The target was a bacterial RidA family protein.

Target sequence: MAGQIAEDTTQDIRGQTREVLGHIDRLLAEANSDKAHLLSVQIYISDLANFEGMNAEWDAWVAPGNTPPRATVEAKLADPALLVEIVVVAAQRS

Starting minibinder sequence: SLKFVNVVIREGGGKGAGRYVTIRIIDLDADADELRDQIYEMADLLSENYSPAVRAKVRELADAFLAENPRPTLEQLAEFTRRVMAFLAAQ

A model of the two together, with the target as the first chain:
């Protein structure tokens, strides 16, 4: 079994952001929506030093020409291990 | 109907691990009363961490938007959310 340290190193800001964005893709699809129907995005990061890593994953993920309004703020998250929390509002496809 | 999905994603055991996602879905094909409620619920969600005065102002923006656009298109709703987010960013 891989050690605790190896698993923790895969959960840096880029890893956590990538995972959250993947869950957003899945949940949007389950709700008959997609990232082209995003209306707003609020991103909370626990440390502004992580902004560039988070933003690198966001930029790779966002649909060209369909960039929703986004706010990113530093906030104390419910769990110390959480580096990022993302709240989205989307419209259902008609 | 409006569908709200709150997802708390946790990895590892217990406290200190996890990733949080919240998804709110607006159904543009809902009847007018339901769509109106969904838009107010979105406005409340976007402003929930702000002062009562700021939240009241966001509700005023929603009132004005719905008066002009009782059956908004996706583009109109997206423009409304951009205006709300810009207002909140200035607070």
């Amino acid at each position: 079994m891989a050690g605790q340290i190896a698993e923790d190193t895969t959960q840096d800001i880029r890893g956590q952001t990538r995972e959250v964005l993947g869950h957003i893709d899945r949940l949007l699809a389950e709700a008959n929506s997609d990232k082209a129907h995003l209306l707003s995005v609020q991103i909370y990061i626990s440390d502004l030093a992580n902004f560039e890593g988070m933003n690198a994953e966001w930029d790779a993920w966002v649909a060209p020409g369909n960039t929703p309004p986004r706010a990113t703020v530093e906030a104390k998250l419910a769990d110390p291990a959480l580096l990022v929390e993302i709240v989205v509002v989307a419209a259902q496809r008609s | 109907s409006l569908k709200f999905v709150n997802v708390v994603i946790r990895e590892g055991g217990g406290k200190g691990a996890g990733r949080y996602v919240t998804i709110r879905i607006i159904d543009l094909d809902a009847d007018a009363d339901e769509l109106r409620d969904q838009i107010y619920e979105m406005a409340d969600l976007l402003s929930e961490n702000y002062s009562p005065a700021v939240r009241a102002k966001v509700r005023e923006l929603a009132d004005a938007f719905l008066a002009e656009n009782p059956r908004p298109t996706l583009e109109q709703l997206a423009e409304f959310t951009r205006r709300v987010m810009a207002f909140l960013a200035a607070q």

All structures and effects on binding described here were inferred by computation, and none was measured.

The first variant changed binder leucine 46 to asparagine, and predicted affinity increased greatly. The leucine, in the first helix, had only grazed target Ser40, Gln42 and Val89, whereas the asparagine hydrogen-bonded to Ser40. A small amide probably suited this partly polar patch better than a hydrocarbon did. The binder also shifted, bringing its Met42 against target Leu39, its Leu45 against target Val87 and its Glu48 into a hydrogen bond with target Tyr44, while giving up contacts with target Glu85 and His37. The substitution was kept.

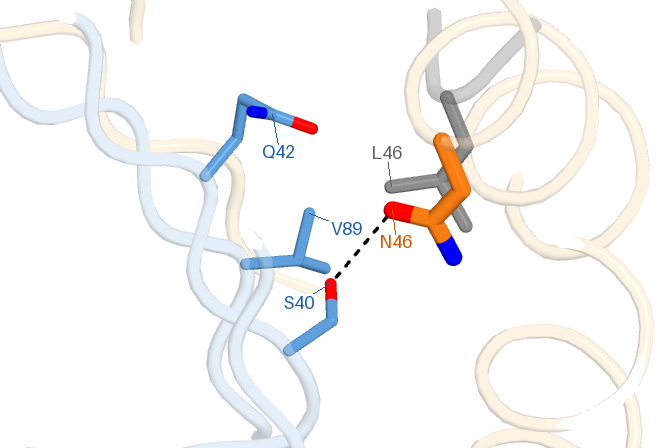
Leucine 46 to asparagine beside target Ser40, Gln42 and Val89, with the old side chain gray, the new one orange and target residues blue. In every panel, a dashed line is a polar contact in that particular model; the description keeps to bonds found in a majority of the models.

Changing lysine 3 to phenylalanine in this new background was predicted to be severely damaging. The lysine, in the binder's N-terminal loop, had no lasting partner on the target, and the variant could not be placed reliably. The contacts did not explain the loss, and the variant was set aside.

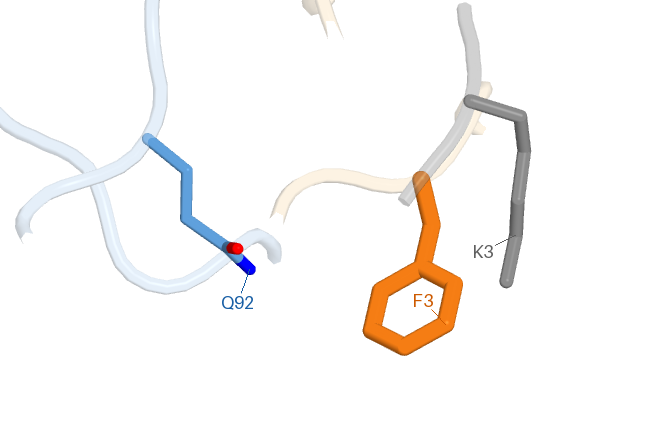
Lysine 3 to phenylalanine, shown with target Gln92.

Arginine 10 to histidine, leucine 28 to glutamate and methionine 85 to alanine together lowered predicted affinity sharply, and were discarded. No dependable binding mode emerged. Of the original binder residues, only Met85 in the third helix had been well engaged, lying against target Ser40, Pro69 and Arg70. Shortening it to a methyl group may have left a gap, although its effect was not isolated.

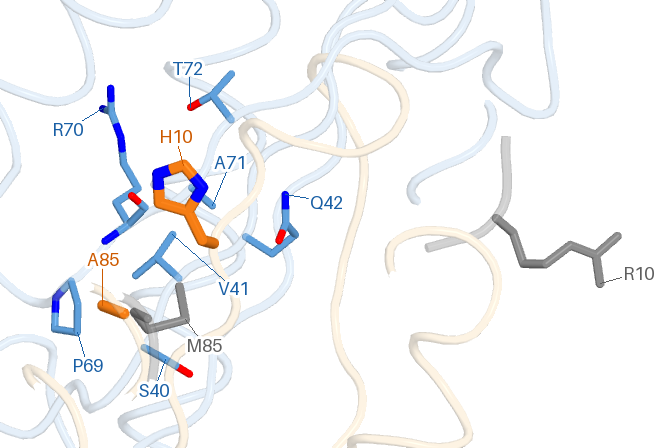
Methionine 85 to alanine and arginine 10 to histidine, overlaid on the earlier pose, with target Ser40, Pro69, Arg70 and their neighbors.

With asparagine 49 to glycine, predicted affinity again fell far below that of the best design so far. This binder loop residue had hydrogen-bonded to target Tyr44, and glycine still did so through its backbone. The binder moved, however, gaining contacts with target Ala2, Ala71 and Gln92 but losing those of its Glu48 with target Tyr44 and its Met42 with target Leu39. Glycine may have made the loop too flexible, and the asparagine stayed.

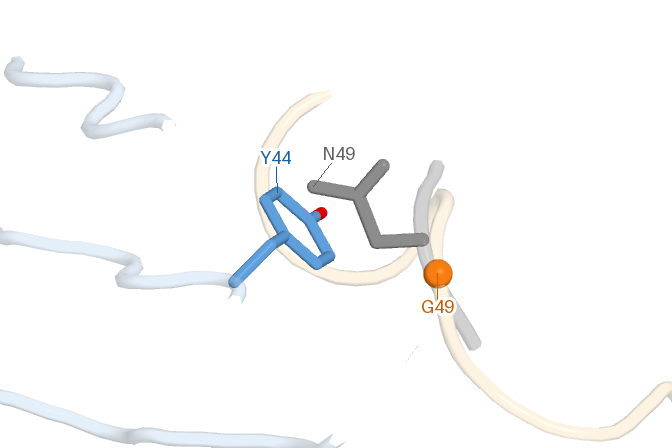
Asparagine 49 to glycine beside target Tyr44, with the old binder superimposed on the new pose.

Aspartate 27 to glycine brought a large decrease in predicted affinity and was rejected. Either residue, in the loop after the binder's third strand, only brushed target Gln92, so the contacts offered no explanation. The aspartate might have helped to shape that loop.

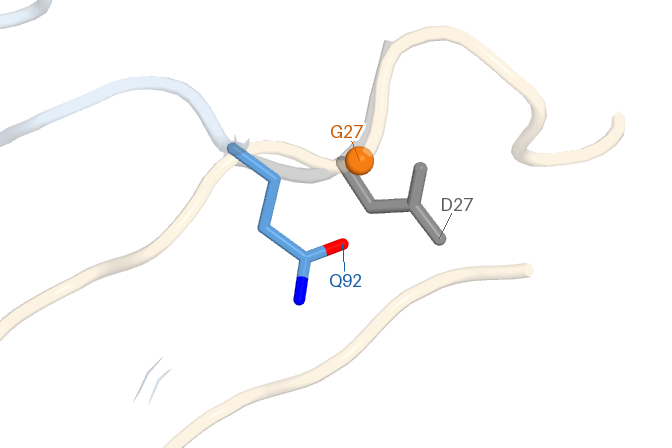
Aspartate 27 to glycine near target Gln92.

The substitution of arginine 24 to methionine was predicted to be advantageous. In the binder's third strand, both residues formed backbone hydrogen bonds with target Val88 and Ala90 and rested against Val89. An uncharged, flexible side chain was plausibly a better neighbor for that valine. Farther along the strand, binder Arg19 gained contact with target Val20, and binder Tyr20 with target Ala78 and Glu85. Met24 joined Asn46 in the best design so far.

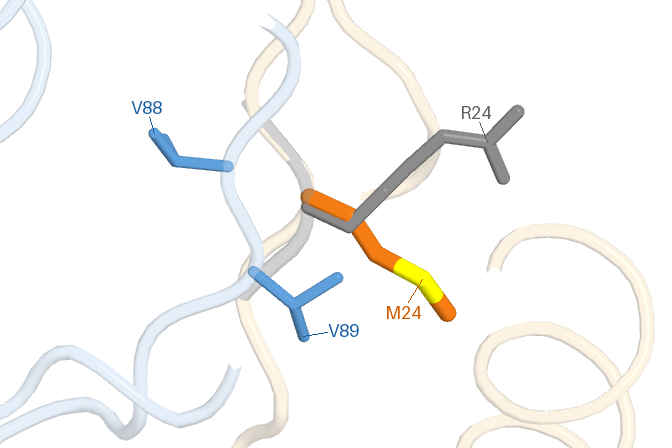
Arginine 24 to methionine with target Val88 and Val89.

Predicted affinity decreased when alanine 17 to arginine, tyrosine 20 to glycine and asparagine 46 to glutamine were combined. Binder Gly20 preserved the backbone pairing with target Ile86 but had no ring to cover target Ala78, Leu82 and Glu85. Binder position 17 lost touch with target Ala81, and binder Arg19 lost its salt bridge to target Glu19, while the new glutamine still bonded to target Ser40. The missing ring was a likely, though unproven, contributor. None of these substitutions was kept.

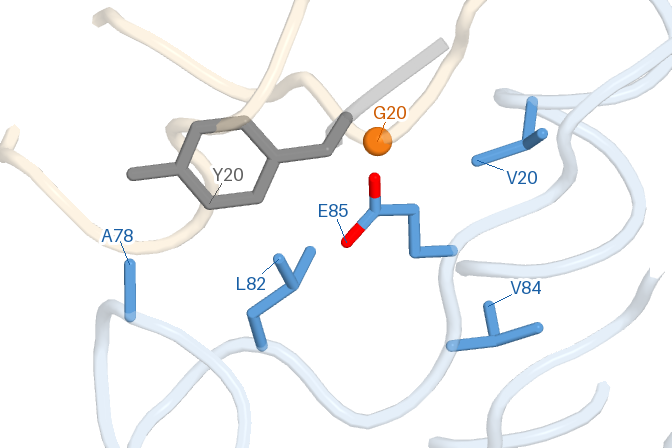
Tyrosine 20 to glycine among target Val20, Ala78, Leu82, Val84 and Glu85.

Isoleucine 25 to glutamate was predicted to be highly damaging and was dropped. The isoleucine, in the binder's third strand, had nestled against target Ala31 and Gln92, and the variant had no trustworthy placement. A carboxylate is costly to remove from water and presumably could not replace that compact nonpolar contact.

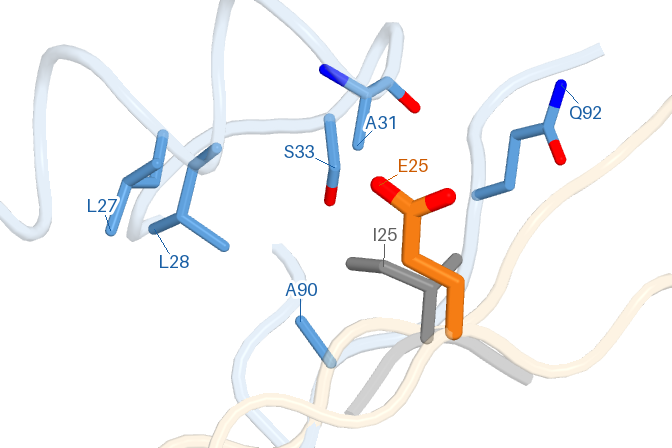
Isoleucine 25 to glutamate, overlaid on the earlier pose, with target Leu27, Leu28, Ala31, Ser33, Ala90 and Gln92.

The next variant carried glutamate 11 to glutamine, lysine 15 to alanine, aspartate 29 to glutamate and asparagine 46 to aspartate, and its predicted affinity dropped steeply. Its position on the target was uncertain. Binder residues 11, 15 and 29 had made little or no contact, whereas Asn46 had hydrogen-bonded to target Ser40. Aspartate adds a charge and lacks the amide's ability to donate a hydrogen bond, which may have mattered, but the other substitutions could not be excluded. The variant was abandoned.

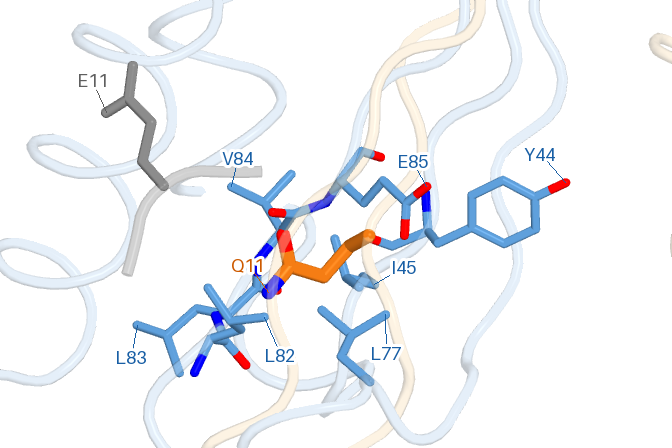
Glutamate 11 to glutamine, overlaid on the earlier pose, with target residues including Tyr44, Leu77 and Glu85.

A large predicted loss also followed methionine 24 to valine, leucine 45 to methionine and arginine 82 to methionine, so the best design so far stood. The original side chains had touched target Val89, Val87 and Pro69, respectively, and no reliable complex was obtained without them. All the replacements were nonpolar, suggesting that hydrophobic character alone was not enough.

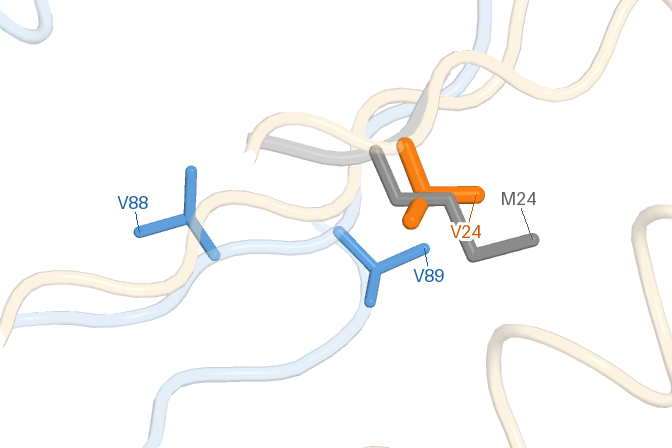
Methionine 24 to valine, overlaid on the earlier pose, beside target Val88 and Val89.

Leucine 28 to tryptophan, methionine 42 to isoleucine, threonine 81 to tryptophan and arginine 82 to glycine were jointly predicted to be very damaging. Binder Met42 and Thr81 had both leaned on target Leu39, and binder Arg82 on target Pro69. Tryptophan might have crowded position 81, and glycine might have weakened the third helix, but the modelled arrangement was too uncertain to tell. The set was not adopted.

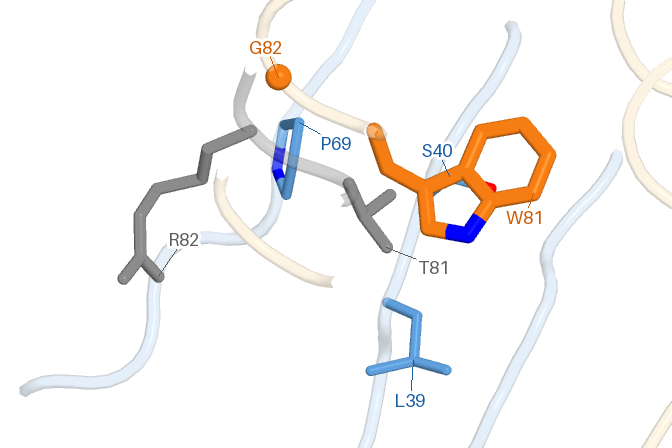
Threonine 81 to tryptophan and arginine 82 to glycine with target Leu39, Ser40 and Pro69.

When the substitution was isoleucine 25 to tyrosine, predicted affinity decreased greatly. As with glutamate, the binder found no convincing placement. Since both a charged and a large aromatic residue fared poorly, the site beside target Ala31 and Gln92 appeared to prefer a compact aliphatic group. Isoleucine was retained.

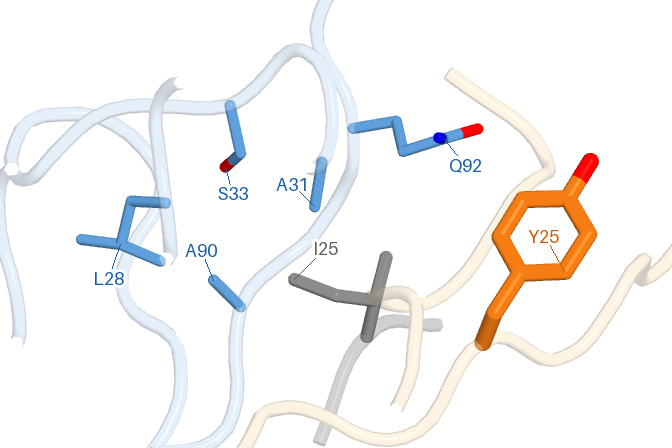
Isoleucine 25 to tyrosine among target Leu28, Ala31, Ser33, Ala90 and Gln92.

Combining glutamate 11 to serine, arginine 19 to lysine and threonine 22 to valine reduced predicted affinity. Binder Ser11 gave up only a marginal contact with target His23, Lys19 maintained the salt bridge to target Glu19, and Val22 preserved the strand pairing and the contact with target Val87. Elsewhere, hydrogen bonds to target Gln42 and Leu39 appeared, while the bond from binder Glu48 to target Tyr44 and some packing at target Ala78 and Ser40 disappeared. This mixed exchange pointed to no single cause, and the variant was left behind.

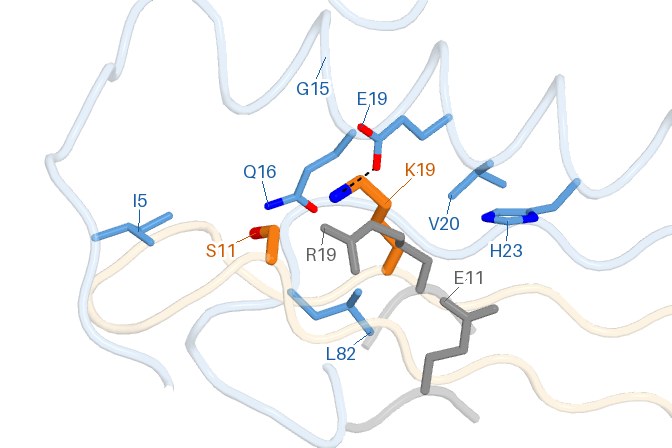
Arginine 19 to lysine and glutamate 11 to serine, with target residues including Gln16, Glu19, Val20 and His23.

Lysine 3 to phenylalanine returned alongside leucine 74 to phenylalanine and threonine 81 to valine, and predicted affinity increased. In the binder's third helix, Leu74 had scarcely reached target His37, Leu39 and Ala91, but the larger ring settled against them. Binder Val81 held threonine's contacts with target Leu39 and Ser40, with a methyl in place of the hydroxyl. Binder Phe3 made no persistent contact and had been unfavorable alone in an earlier background, so better nonpolar packing around target Leu39 was the likelier explanation. All three substitutions were carried forward.

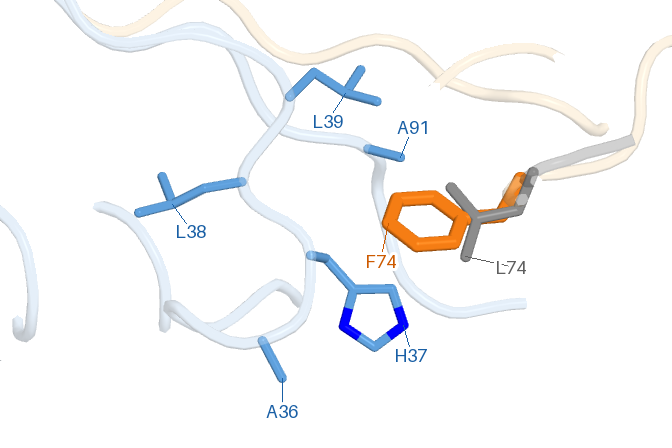
Leucine 74 to phenylalanine with target Ala36, His37, Leu38, Leu39 and Ala91.

Threonine 22 to tyrosine, aspartate 29 to serine, leucine 45 to phenylalanine and valine 81 to phenylalanine were predicted to be strongly damaging as a group. The new rings still met target Val87, Leu39 and Ser40, but the binder shifted, and its residue 22 lost the backbone hydrogen bonding to target Ile86. Binder Glu48 also parted from target Tyr44, although binder Met85 gained target Gln42 and Ala71 as neighbors. The added bulk may have pried the paired strands apart. None of the changes was retained.

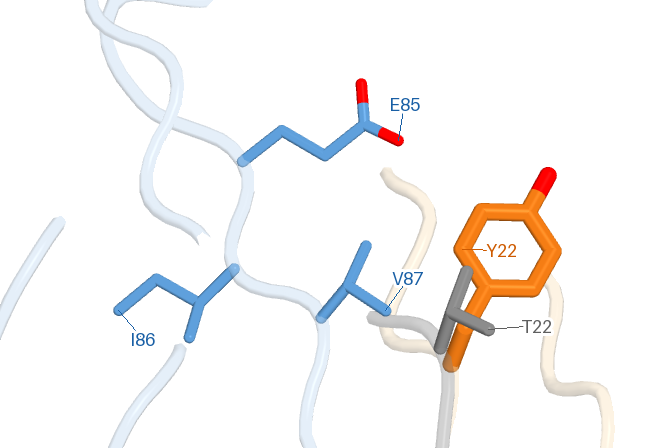
Threonine 22 to tyrosine beside target Glu85, Ile86 and Val87.

For valine 7 to arginine, glycine 14 to glutamine, glycine 16 to alanine and isoleucine 23 to valine, the result was a rise in predicted affinity. Binder Val7 had only skimmed target Leu27, whereas Arg7, in a shifted pose, formed a salt bridge with target Glu74. Next to it, binder Val8 gained backbone hydrogen bonds with target Glu74 and Lys76, and binder Arg10 reached target Tyr44. In the binder's second strand, Ala16 touched target His23 and bonded to it through the backbone, while Gln14 had no regular partner. The smaller binder Val23 stayed against target Leu27 and Val88 but no longer reached Leu28. Pairing with another stretch of target backbone probably outweighed the lost packing, though no substitution could be credited alone. This became the best design so far.

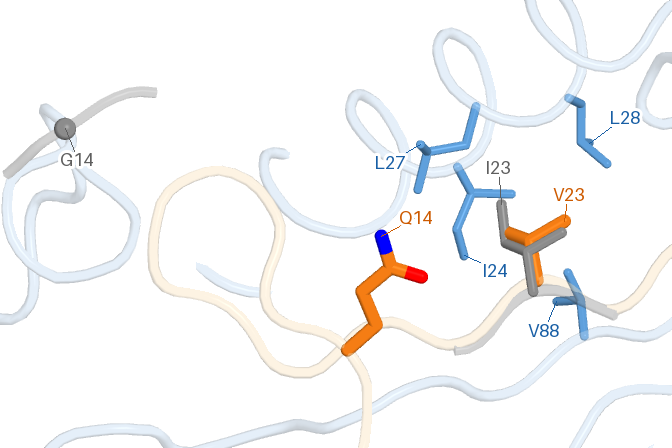
Isoleucine 23 to valine and glycine 14 to glutamine, with target Ile24, Leu27, Leu28 and Val88.

Arginine 10 to methionine, tyrosine 20 to glutamate, valine 21 to histidine and leucine 45 to lysine decreased predicted affinity. Binder Arg10 had by then been salt-bridged to target Glu85, in contact with Tyr44 and Leu77, and paired with the backbone of Lys76 and Ala78; methionine kept none of this. Binder positions 20 and 21 also disengaged, and the new lysine hardly met target Val87. As the pose shifted, the bonds from binder Arg7 and Val8 were lost too. Removing a complementary charge while making nonpolar contacts polar probably unsettled both strands, and the variant was rejected.

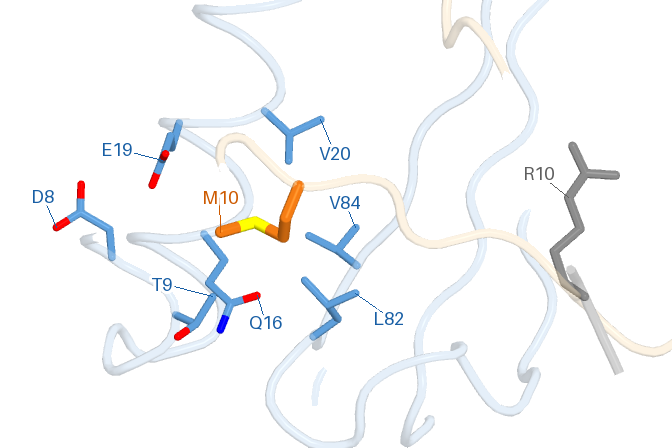
Arginine 10 to methionine, with the old binder superimposed on the new pose and target residues including Gln16, Glu19, Val20 and Leu82.

The best design overall therefore differed from the start by Phe3, Arg7, Gln14, Ala16, Val23, Met24, Asn46, Phe74 and Val81. Its predicted affinity was far higher than that of the starting design, and its interface was modelled with confidence. In this complex, binder Phe3 had come to lie against target Arg70 and Ala71.

Final minibinder sequence: SLFFVNRVIREGGQKAAGRYVTVMIIDLDADADELRDQIYEMADLNSENYSPAVRAKVRELADAFLAENPRPTFEQLAEFVRRVMAFLAAQ

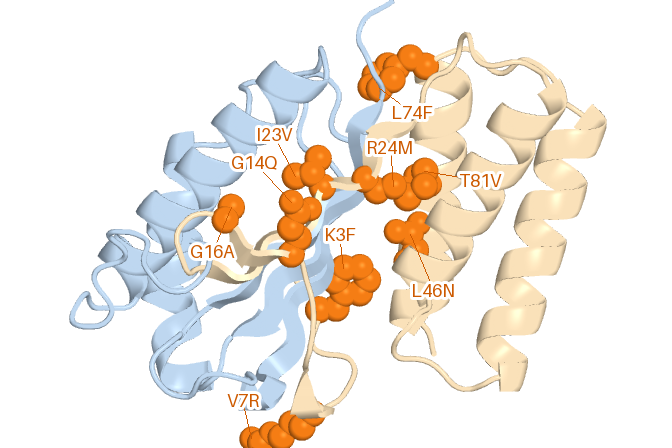
The whole final complex, with the target pale blue, the binder pale orange and the side chains that differ from the start as orange spheres.

Against this target, the predictions favored a binder that paired with exposed backbone: binder residues 20 to 26 along target Ile86 to Gln92, and binder Val8 and Arg10 along target Glu74 to Ala78. The preferred third strand had tyrosine at 20, methionine rather than arginine at 24, and a compact aliphatic residue at 25. From the helices, Met42 and Leu45 covered target Val89 and Val87, an aromatic ring at 74 and a small branched residue at 81 met target Leu39, and the long side chains at 82 and 85 reached target Pro69. The favored polar groups had specific partners: binder Asn46 with target Ser40, binder Glu48 and Asn49 with target Tyr44, and binder arginines 7, 10 and 19 with target Glu74, Glu85 and Glu19, respectively.

The predictions most directly disfavored glutamate or tyrosine at binder position 25 and glycine at loop positions 27 and 49, and they accepted phenylalanine at 3 only in company with other changes. With less certainty, because the substitutions came in groups, they also argued against large rings at 22, 45 and 81, new charges at 20, 45 and 46, and trimming away the side chains at 20, 82 and 85.